# Nanobody variants against an RNase H type-1 domain-containing protein

The target is an RNase H type-1 domain-containing protein from unclassified Candidatus Omnitrophota.

Target sequence: MKNKRVEIYIDGGSRGNPGPAGIGVVILDERGKKIKDIAKYIGETTNNIAEYNALLYGLEEALIIRADEILINMDSELVAKQLSGDYRVKDSNIKPLFERALNMLKSFKGFEIKHIKREKNKEADKLVNKAINLASLI

Starting nanobody, numbered sequentially: EVQLVESGGGLVQAGGSLRLFCAASGFTFSTYTMSWLRQAPGKRREWVALIMRGGNTLYADSVKDRFTISRDNAKNTVSLQMNSLKPEDTAIYFCARPYRPNSIIVIPGVLYWGQGTQVTVSS

The predicted pose of the binder on its target:
Amino acid sequence: MKNKRVEIYIDGGSRGNPGPAGIGVVILDERGKKIKDIAKYIGETTNNIAEYNALLYGLEEALIIRADEILINMDSELVAKQLSGDYRVKDSNIKPLFERALNMLKSFKGFEIKHIKREKNKEADKLVNKAINLASLI
Amino acid sequence: EVQLVESGGGLVQAGGSLRLFCAASGFTFSTYTMSWLRQAPGKRREWVALIMRGGNTLYADSVKDRFTISRDNAKNTVSLQMNSLKPEDTAIYFCARPYRPNSIIVIPGVLYWGQGTQVTVSS
Repeated sequence: MKNKRVEIYIDGGSRGNPGPAGIGVVILDERGKKIKDIAKYIGETTNNIAEYNALLYGLEEALIIRADEILINMDSELVAKQLSGDYRVKDSNIKPLFERALNMLKSFKGFEIKHIKREKNKEADKLVNKAINLASLI
Repeated sequence: EVQLVESGGGLVQAGGSLRLFCAASGFTFSTYTMSWLRQAPGKRREWVALIMRGGNTLYADSVKDRFTISRDNAKNTVSLQMNSLKPEDTAIYFCARPYRPNSIIVIPGVLYWGQGTQVTVSS
């Protein structure tokens, strides 16, 4: 099924910095109906790496479902400012993820990246916690 | 009042070059991502290049290595250098900015854009 435009909420986080980390992705169709969500444990890493991984998972899923236009919502001020160029990316572990994210954006016919308040990103945050909690049961 | 005025379009043979200009007024230019979009006959408006307020640039795959976007914050202008032009580049080219300064956006329905400038590439 082809979706011309999707809205994506992403969140990533760790418990500790570094610590157990997860990502959450929620994908909505043009009418606001949820198409898919993703909760994934990504191992032990930093909060910033988790945020970038959440972005990459959201972008990859948008490509898999063949979206033409995407709106990505995130609550990470750091990631949003790095993407805009307001902050330089100096960390050698972040820079490849940042460059990969920019490269993936080229594949869409249109995109928006929007910095939103944390209280507007609650479902993605719940998916992060779900991923970390499930991993800790083992 | 926000105004974006494109210029520099015209007729050029394939393989040639053009430079488009966009004069911006009515807002704090330096705080906005600026972009170029194009619309070919019978096609949807599609983004071509953008330049973020911090200087990062992105290009659609169809124009990478042929087009260069630049901005001059002192003159409130954005430009698009187009080299190695192909008949497929024939379109009306629009300069655009988002509604808000903190948005990185190239979705046509949520941008301010000008009247456009026609670029025609003959084979």

Every structure and outcome here is computed rather than measured.

## Candidate 1

In the binder's CDR3 loop, Ser103 grazes target Glu112 and Ile113, while Val110 has no steady partner. Do Ser103 to Thr and Val110 to His together make predicted binding better or worse?

Better, and this becomes the parent sequence. Thr103 packs against target Glu112 and His110 brushes Arg5 and Glu112, although binder Arg44 loses its salt bridge to Glu69. Either mutation could be responsible.

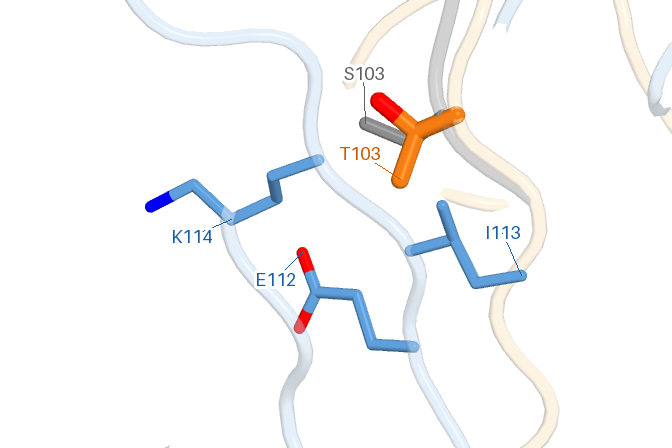
Ser103 to Thr (old side chain gray, new orange) beside target Glu112, Ile113 and Lys114 (blue). Dashes in these pictures mark polar contacts in a single prediction; the text goes by what most predictions agree on, which may be fewer bonds.

## Candidate 2

CDR2's Asn56 hydrogen-bonds to the backbone of target Leu83. Is Asn56 to Asp predicted to be beneficial, detrimental or neutral?

Strongly detrimental. The binder cannot be placed confidently. Aspartate lacks asparagine's hydrogen-bond donor, which the target backbone probably needs.

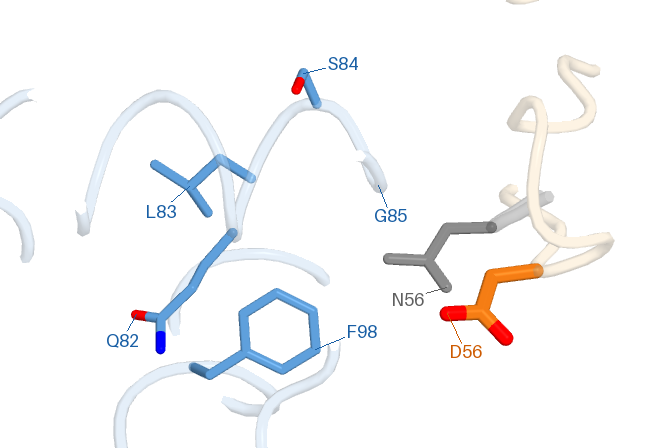
Asn56 to Asp beside target Gln82, Leu83 and Ser84.

## Candidate 3

CDR2's Leu50 rests on target Phe111, and CDR3's Ile104 on Leu83 and Ser84, with a backbone hydrogen bond to Ile113. True or false: Leu50 to Tyr with Ile104 to Ala is expected to outperform the parent sequence?

False, it falls far short. No reliable pose emerges. Tyrosine may crowd the interface and alanine may leave a cavity, but their effects are not separated.

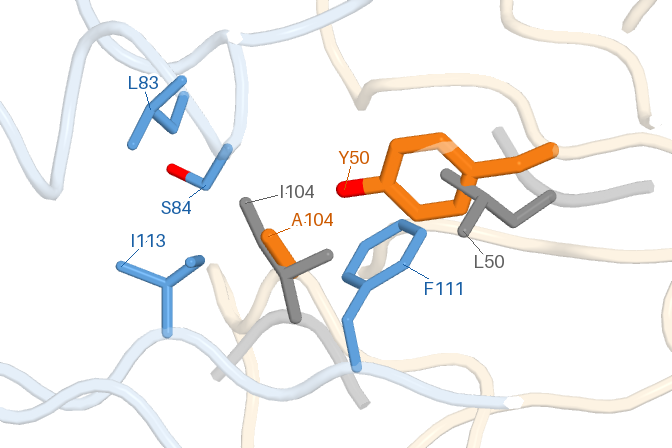
Leu50 to Tyr and Ile104 to Ala beside target Leu83, Ser84, Phe111 and Ile113.

## Candidate 4

CDR3's Ile107 lies against target Gly110 and Phe111. Does Ile107 to Tyr strengthen or weaken modelled binding?

It weakens it. Tyr107 meets target Glu69 instead, binder Trp47 and Leu50 lose Phe111, and Trp47 loses its hydrogen bond to Phe108. The ring seems too bulky for isoleucine's place.

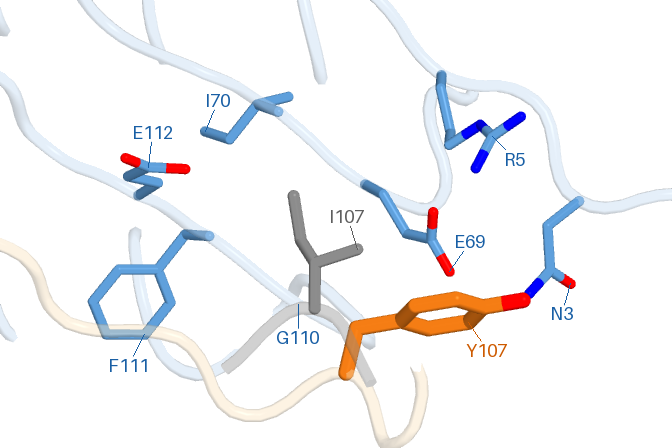
Ile107 to Tyr beside target Glu69, Gly110 and Phe111.

## Candidate 5

CDR2's Gly54 shares a backbone hydrogen bond with target Ser84. Is the computed effect of Gly54 to Ala beneficial, detrimental or neutral?

Severely detrimental. The complex has no dependable arrangement. The loop may need a backbone shape that glycine adopts most easily.

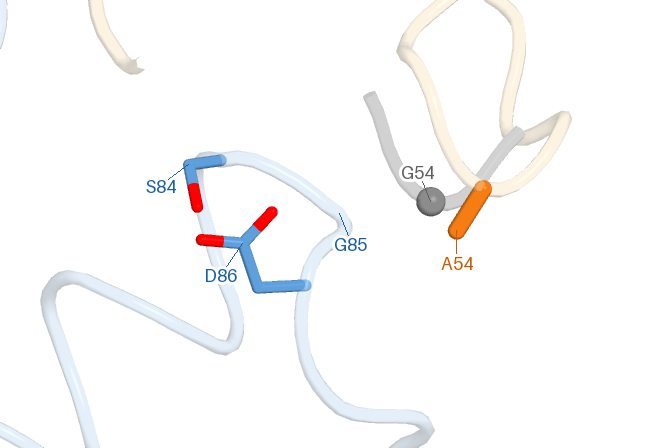
Gly54 to Ala beside target Ser84, Gly85 and Asp86.

## Candidate 6

CDR2's Gly55 only skims target Ser84. True or false: Gly55 to Asp beats the parent sequence in predicted binding?

False, it does worse. Its placement is uncertain. Since Gly55 offers little contact, it may matter mainly for loop shape.

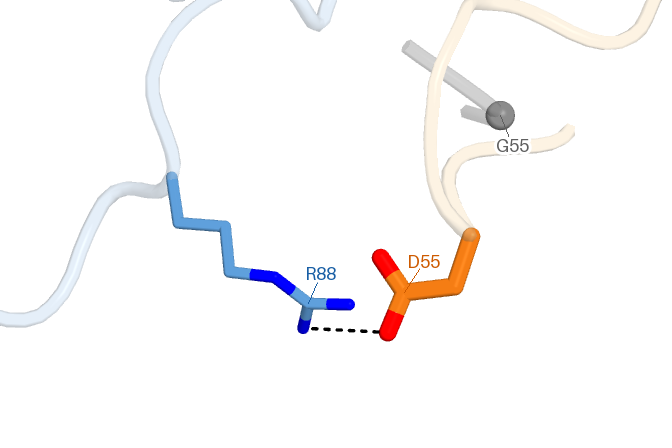
Gly55 to Asp beside target Arg88.

## Candidate 7

CDR2's Leu58 nestles against target Leu102, Lys106 and Phe111. Is binding expected to be better or worse with Leu58 to Met?

Worse. Methionine keeps the same partners, though binder Ile104 loses target Leu83. Branched leucine perhaps fits this largely nonpolar patch better than a flexible chain.

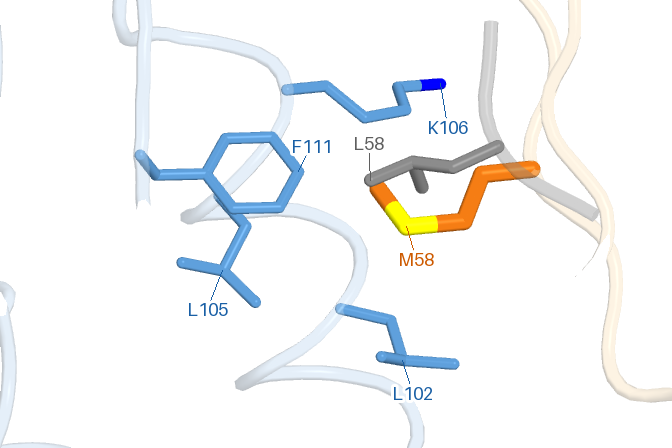
Leu58 to Met beside target Leu102, Lys106 and Phe111.

## Candidate 8

In CDR2, Met52 leans on target Ser84 and Gly54 bonds to its backbone. Is Met52 to Asn with Gly54 to Asp predicted to help, harm or change nothing?

It harms greatly. No trustworthy pose results. Losing glycine could suffice, as alanine there suggests, so the share of Asn52 is unknown.

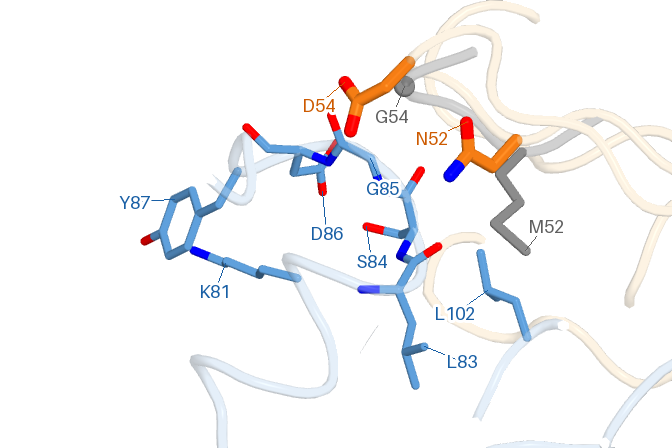
Met52 to Asn and Gly54 to Asp, laid onto the parent's pose, beside target Ser84, Gly85 and Asp86.

## Candidate 9

Binder Gly55 lightly contacts target Ser84. True or false: Gly55 to His improves computed binding?

False, it underperforms. His55 finds no steady partner, and binder Asn56 loses its hydrogen bond to target Leu83. As with aspartate, a side chain here probably disturbs the loop.

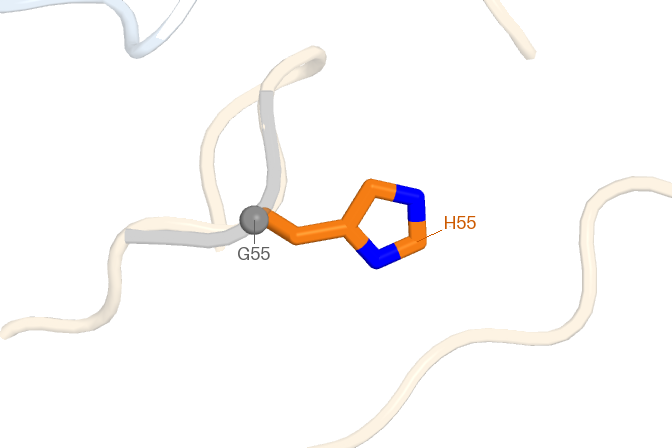
Gly55 to His, with no target residue near enough to draw.

## Candidate 10

Binder Gly54 bonds to the backbone of target Ser84. Does Gly54 to Pro leave predicted binding better or worse?

Worse. Proline settles on target Gly85, and both the Ser84 bond and binder Asn56's bond to Leu83 disappear. Its rigid ring, which leaves no backbone NH, likely reshapes the turn.

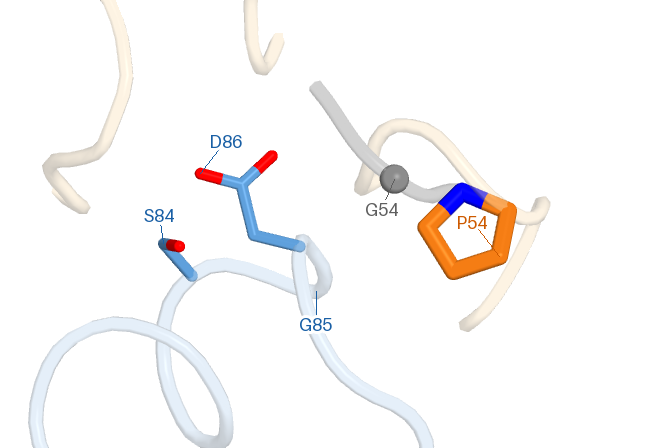
Gly54 to Pro beside target Ser84, Gly85 and Asp86.

## Candidate 11

In CDR2, Met52 rests on target Ser84 and Tyr59 grazes Lys106. Is Met52 to Val with Tyr59 to Leu modelled as beneficial, detrimental or neutral?

Detrimental. Val52 contacts target Ser84 and Gly85, Leu59 still grazes Lys106, and binder Asp61 now packs against that lysine. Binder Gly54 and Asn56 lose their hydrogen bonds to the target, a likely cost that cannot be assigned to either mutation.

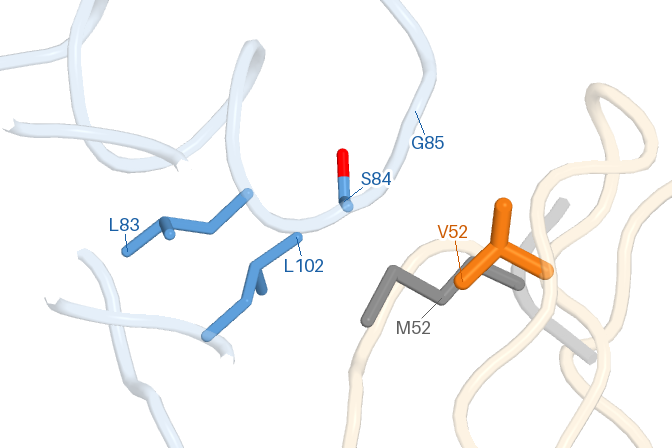
Met52 to Val beside target Leu83, Ser84 and Gly85.

## Candidate 12

Binder Gly54 pairs with target Ser84 through the backbone. True or false: Gly54 to His is predicted to outperform the parent sequence?

False, it ranks lower. His54 loses that bond and merely brushes target Gly85 and Asp86, while binder Arg53 stops packing against Asp86. Smaller alanine fares worse still, so backbone geometry seems a better explanation than bulk.

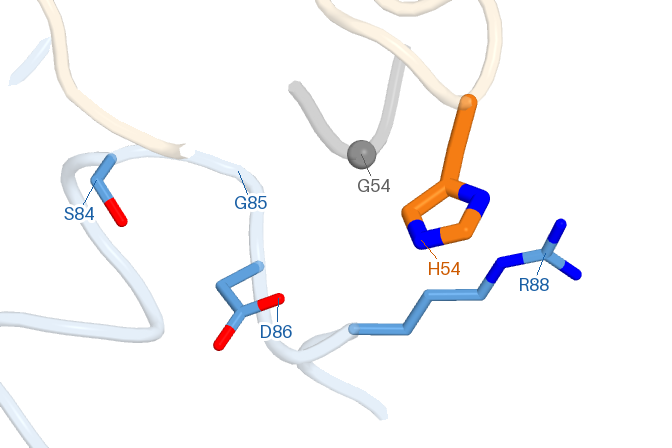
Gly54 to His beside target Ser84, Gly85 and Asp86.

## Candidate 13

CDR3's Ile104 covers target Leu83 and Ser84 and bonds to the Ile113 backbone. Does Ile104 to Thr raise or lower expected binding strength?

It lowers it. The bond survives, but Thr104 moves onto target Phe111, which binder Trp47 loses. Threonine, like alanine, probably offers too little nonpolar surface for Leu83.

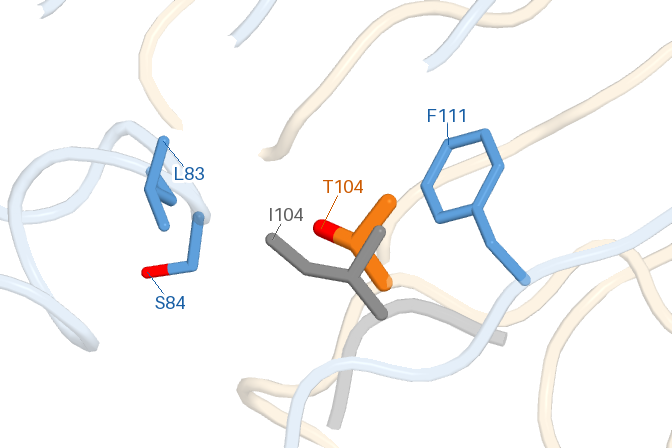
Ile104 to Thr beside target Leu83, Ser84 and Phe111.

## Candidate 14

CDR3's Arg100 has no steady target contact in the parent sequence. Is Arg100 to Ser predicted to be beneficial, detrimental or neutral?

Beneficial, and it is carried forward. Ser100 also lacks a partner, but the pose shifts: binder Gly55 and Asn56 gain backbone bonds to target Ser84, while Trp47 loses Lys106, Phe108 and Phe111. Arg100 lies near target Lys114 in the starting design, so reduced charge repulsion is plausible, though the contacts do not settle it.

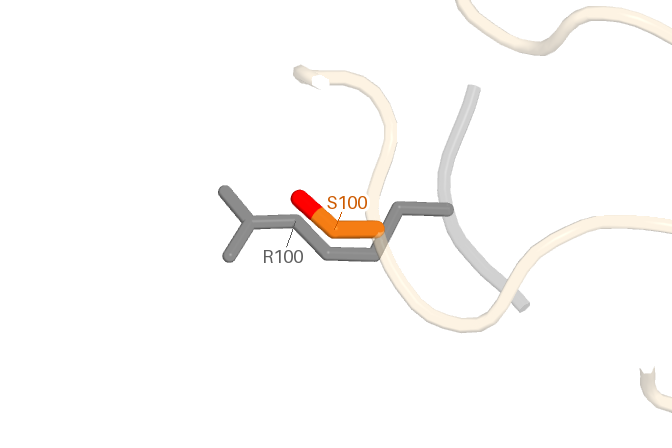
Arg100 to Ser, with no target residue near enough to draw.

## Candidate 15

CDR3's Thr103 now packs against and hydrogen-bonds to target Glu112. True or false: Thr103 to Ala surpasses the parent sequence in modelled binding?

False, it falls behind. Ala103 only skims target Glu112 and Ile113. The pose shifts, restoring binder Trp47's contacts but breaking backbone bonds from Gly55 and Asn56 to target Ser84 and from Asn102 to target His115. Threonine's hydroxyl and methyl likely help hold Glu112.

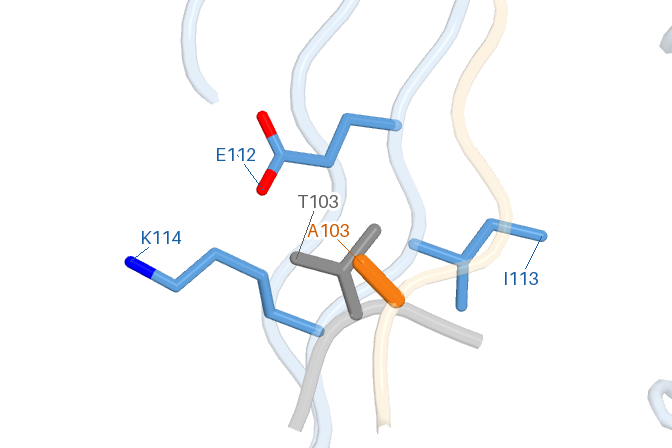
Thr103 to Ala beside target Glu112, Ile113 and Lys114.

## Candidate 16

Binder Asn56 hydrogen-bonds to the target backbone at Gln82, Leu83 and Ser84 and lies against Ser84 and Gly85; CDR3's Pro108 grazes Lys109 and Gly110. Is predicted binding better or worse with Asn56 to Gln and Pro108 to Leu?

Far worse. Gln56 trades those bonds for contact with target Phe98, and binder Gly55 loses its Ser84 bond. Leu108 meets target Gly110, and Ile104 gains His115. Glutamine may be too long for the network, though losing proline could also matter.

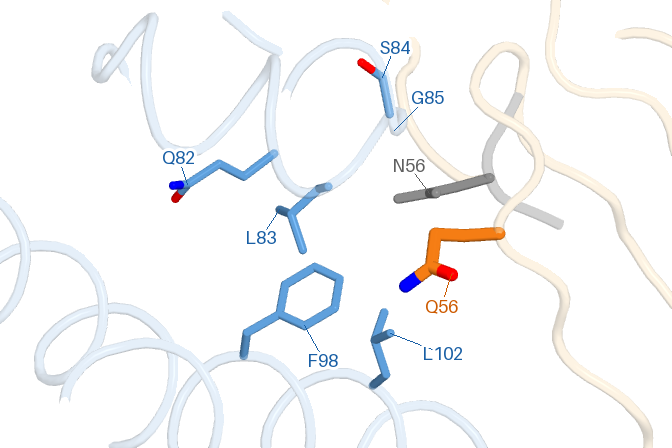
Asn56 to Gln beside target Gln82, Leu83, Ser84 and Phe98.

## Candidate 17

CDR3's Ile105 sits against target Phe111 and Ile113, sharing a backbone bond with the latter. Is the expected effect of Ile105 to Ser beneficial, detrimental or neutral?

Beneficial, and it joins the parent sequence. Ser105 packs against and hydrogen-bonds to target Glu112, and binder Trp47 regains Lys106, Phe108 and Phe111. These gains apparently outweigh losing Thr103's bond to target Glu112 and the backbone bonds from Gly55 and Asn56 to target Ser84.

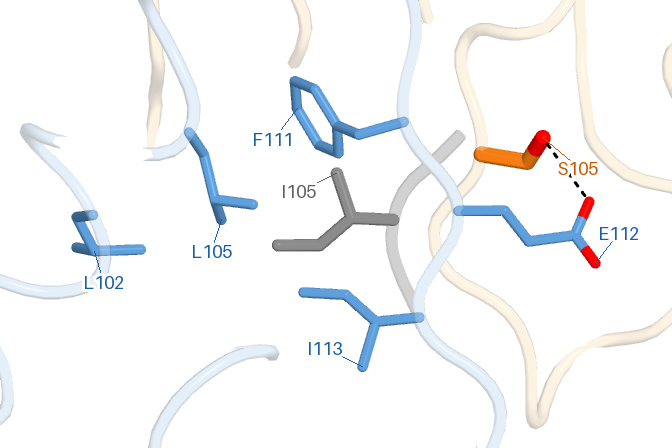
Ile105 to Ser beside target Phe111, Glu112 and Ile113.

## What the predictions favor

Candidate 17 is the best overall, with far better predicted binding than the start. It carries Arg100 to Ser, Ser103 to Thr, Ile105 to Ser and Val110 to His.

Final sequence: EVQLVESGGGLVQAGGSLRLFCAASGFTFSTYTMSWLRQAPGKRREWVALIMRGGNTLYADSVKDRFTISRDNAKNTVSLQMNSLKPEDTAIYFCARPYSPNTISVIPGHLYWGQGTQVTVSS

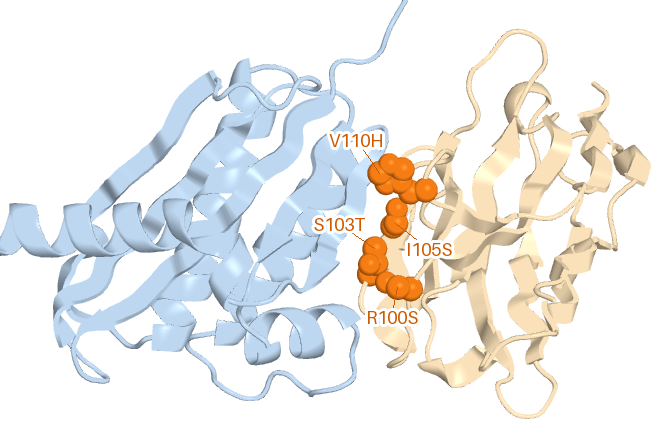
The final complex, with the target pale blue, the binder pale orange and side chains that differ from the start as orange spheres.

The predictions favor nonpolar cover for target Phe111 from binder Trp47, Leu50, Leu58, Val106 and Ile107, with Ile104 against target Leu83. The backbones of Ile104 and Val106 pair with the target strand at Ile113 and Phe111. Target Glu112 appears to suit polar neighbors: binder Thr103, Ser105 and His110.

In CDR2, they favor glycine at 54 and 55 and asparagine at 56, reaching the target backbone from Gln82 to Ser84. Binder Met52 rests on Ser84, while Arg53 and framework Asp61 form salt bridges with target Asp86 and Lys106.

They disfavor replacing those glycines or Asn56, shrinking the side chain at 103 or 104, and placing methionine at 58, arginine at 100 or tyrosine at 107.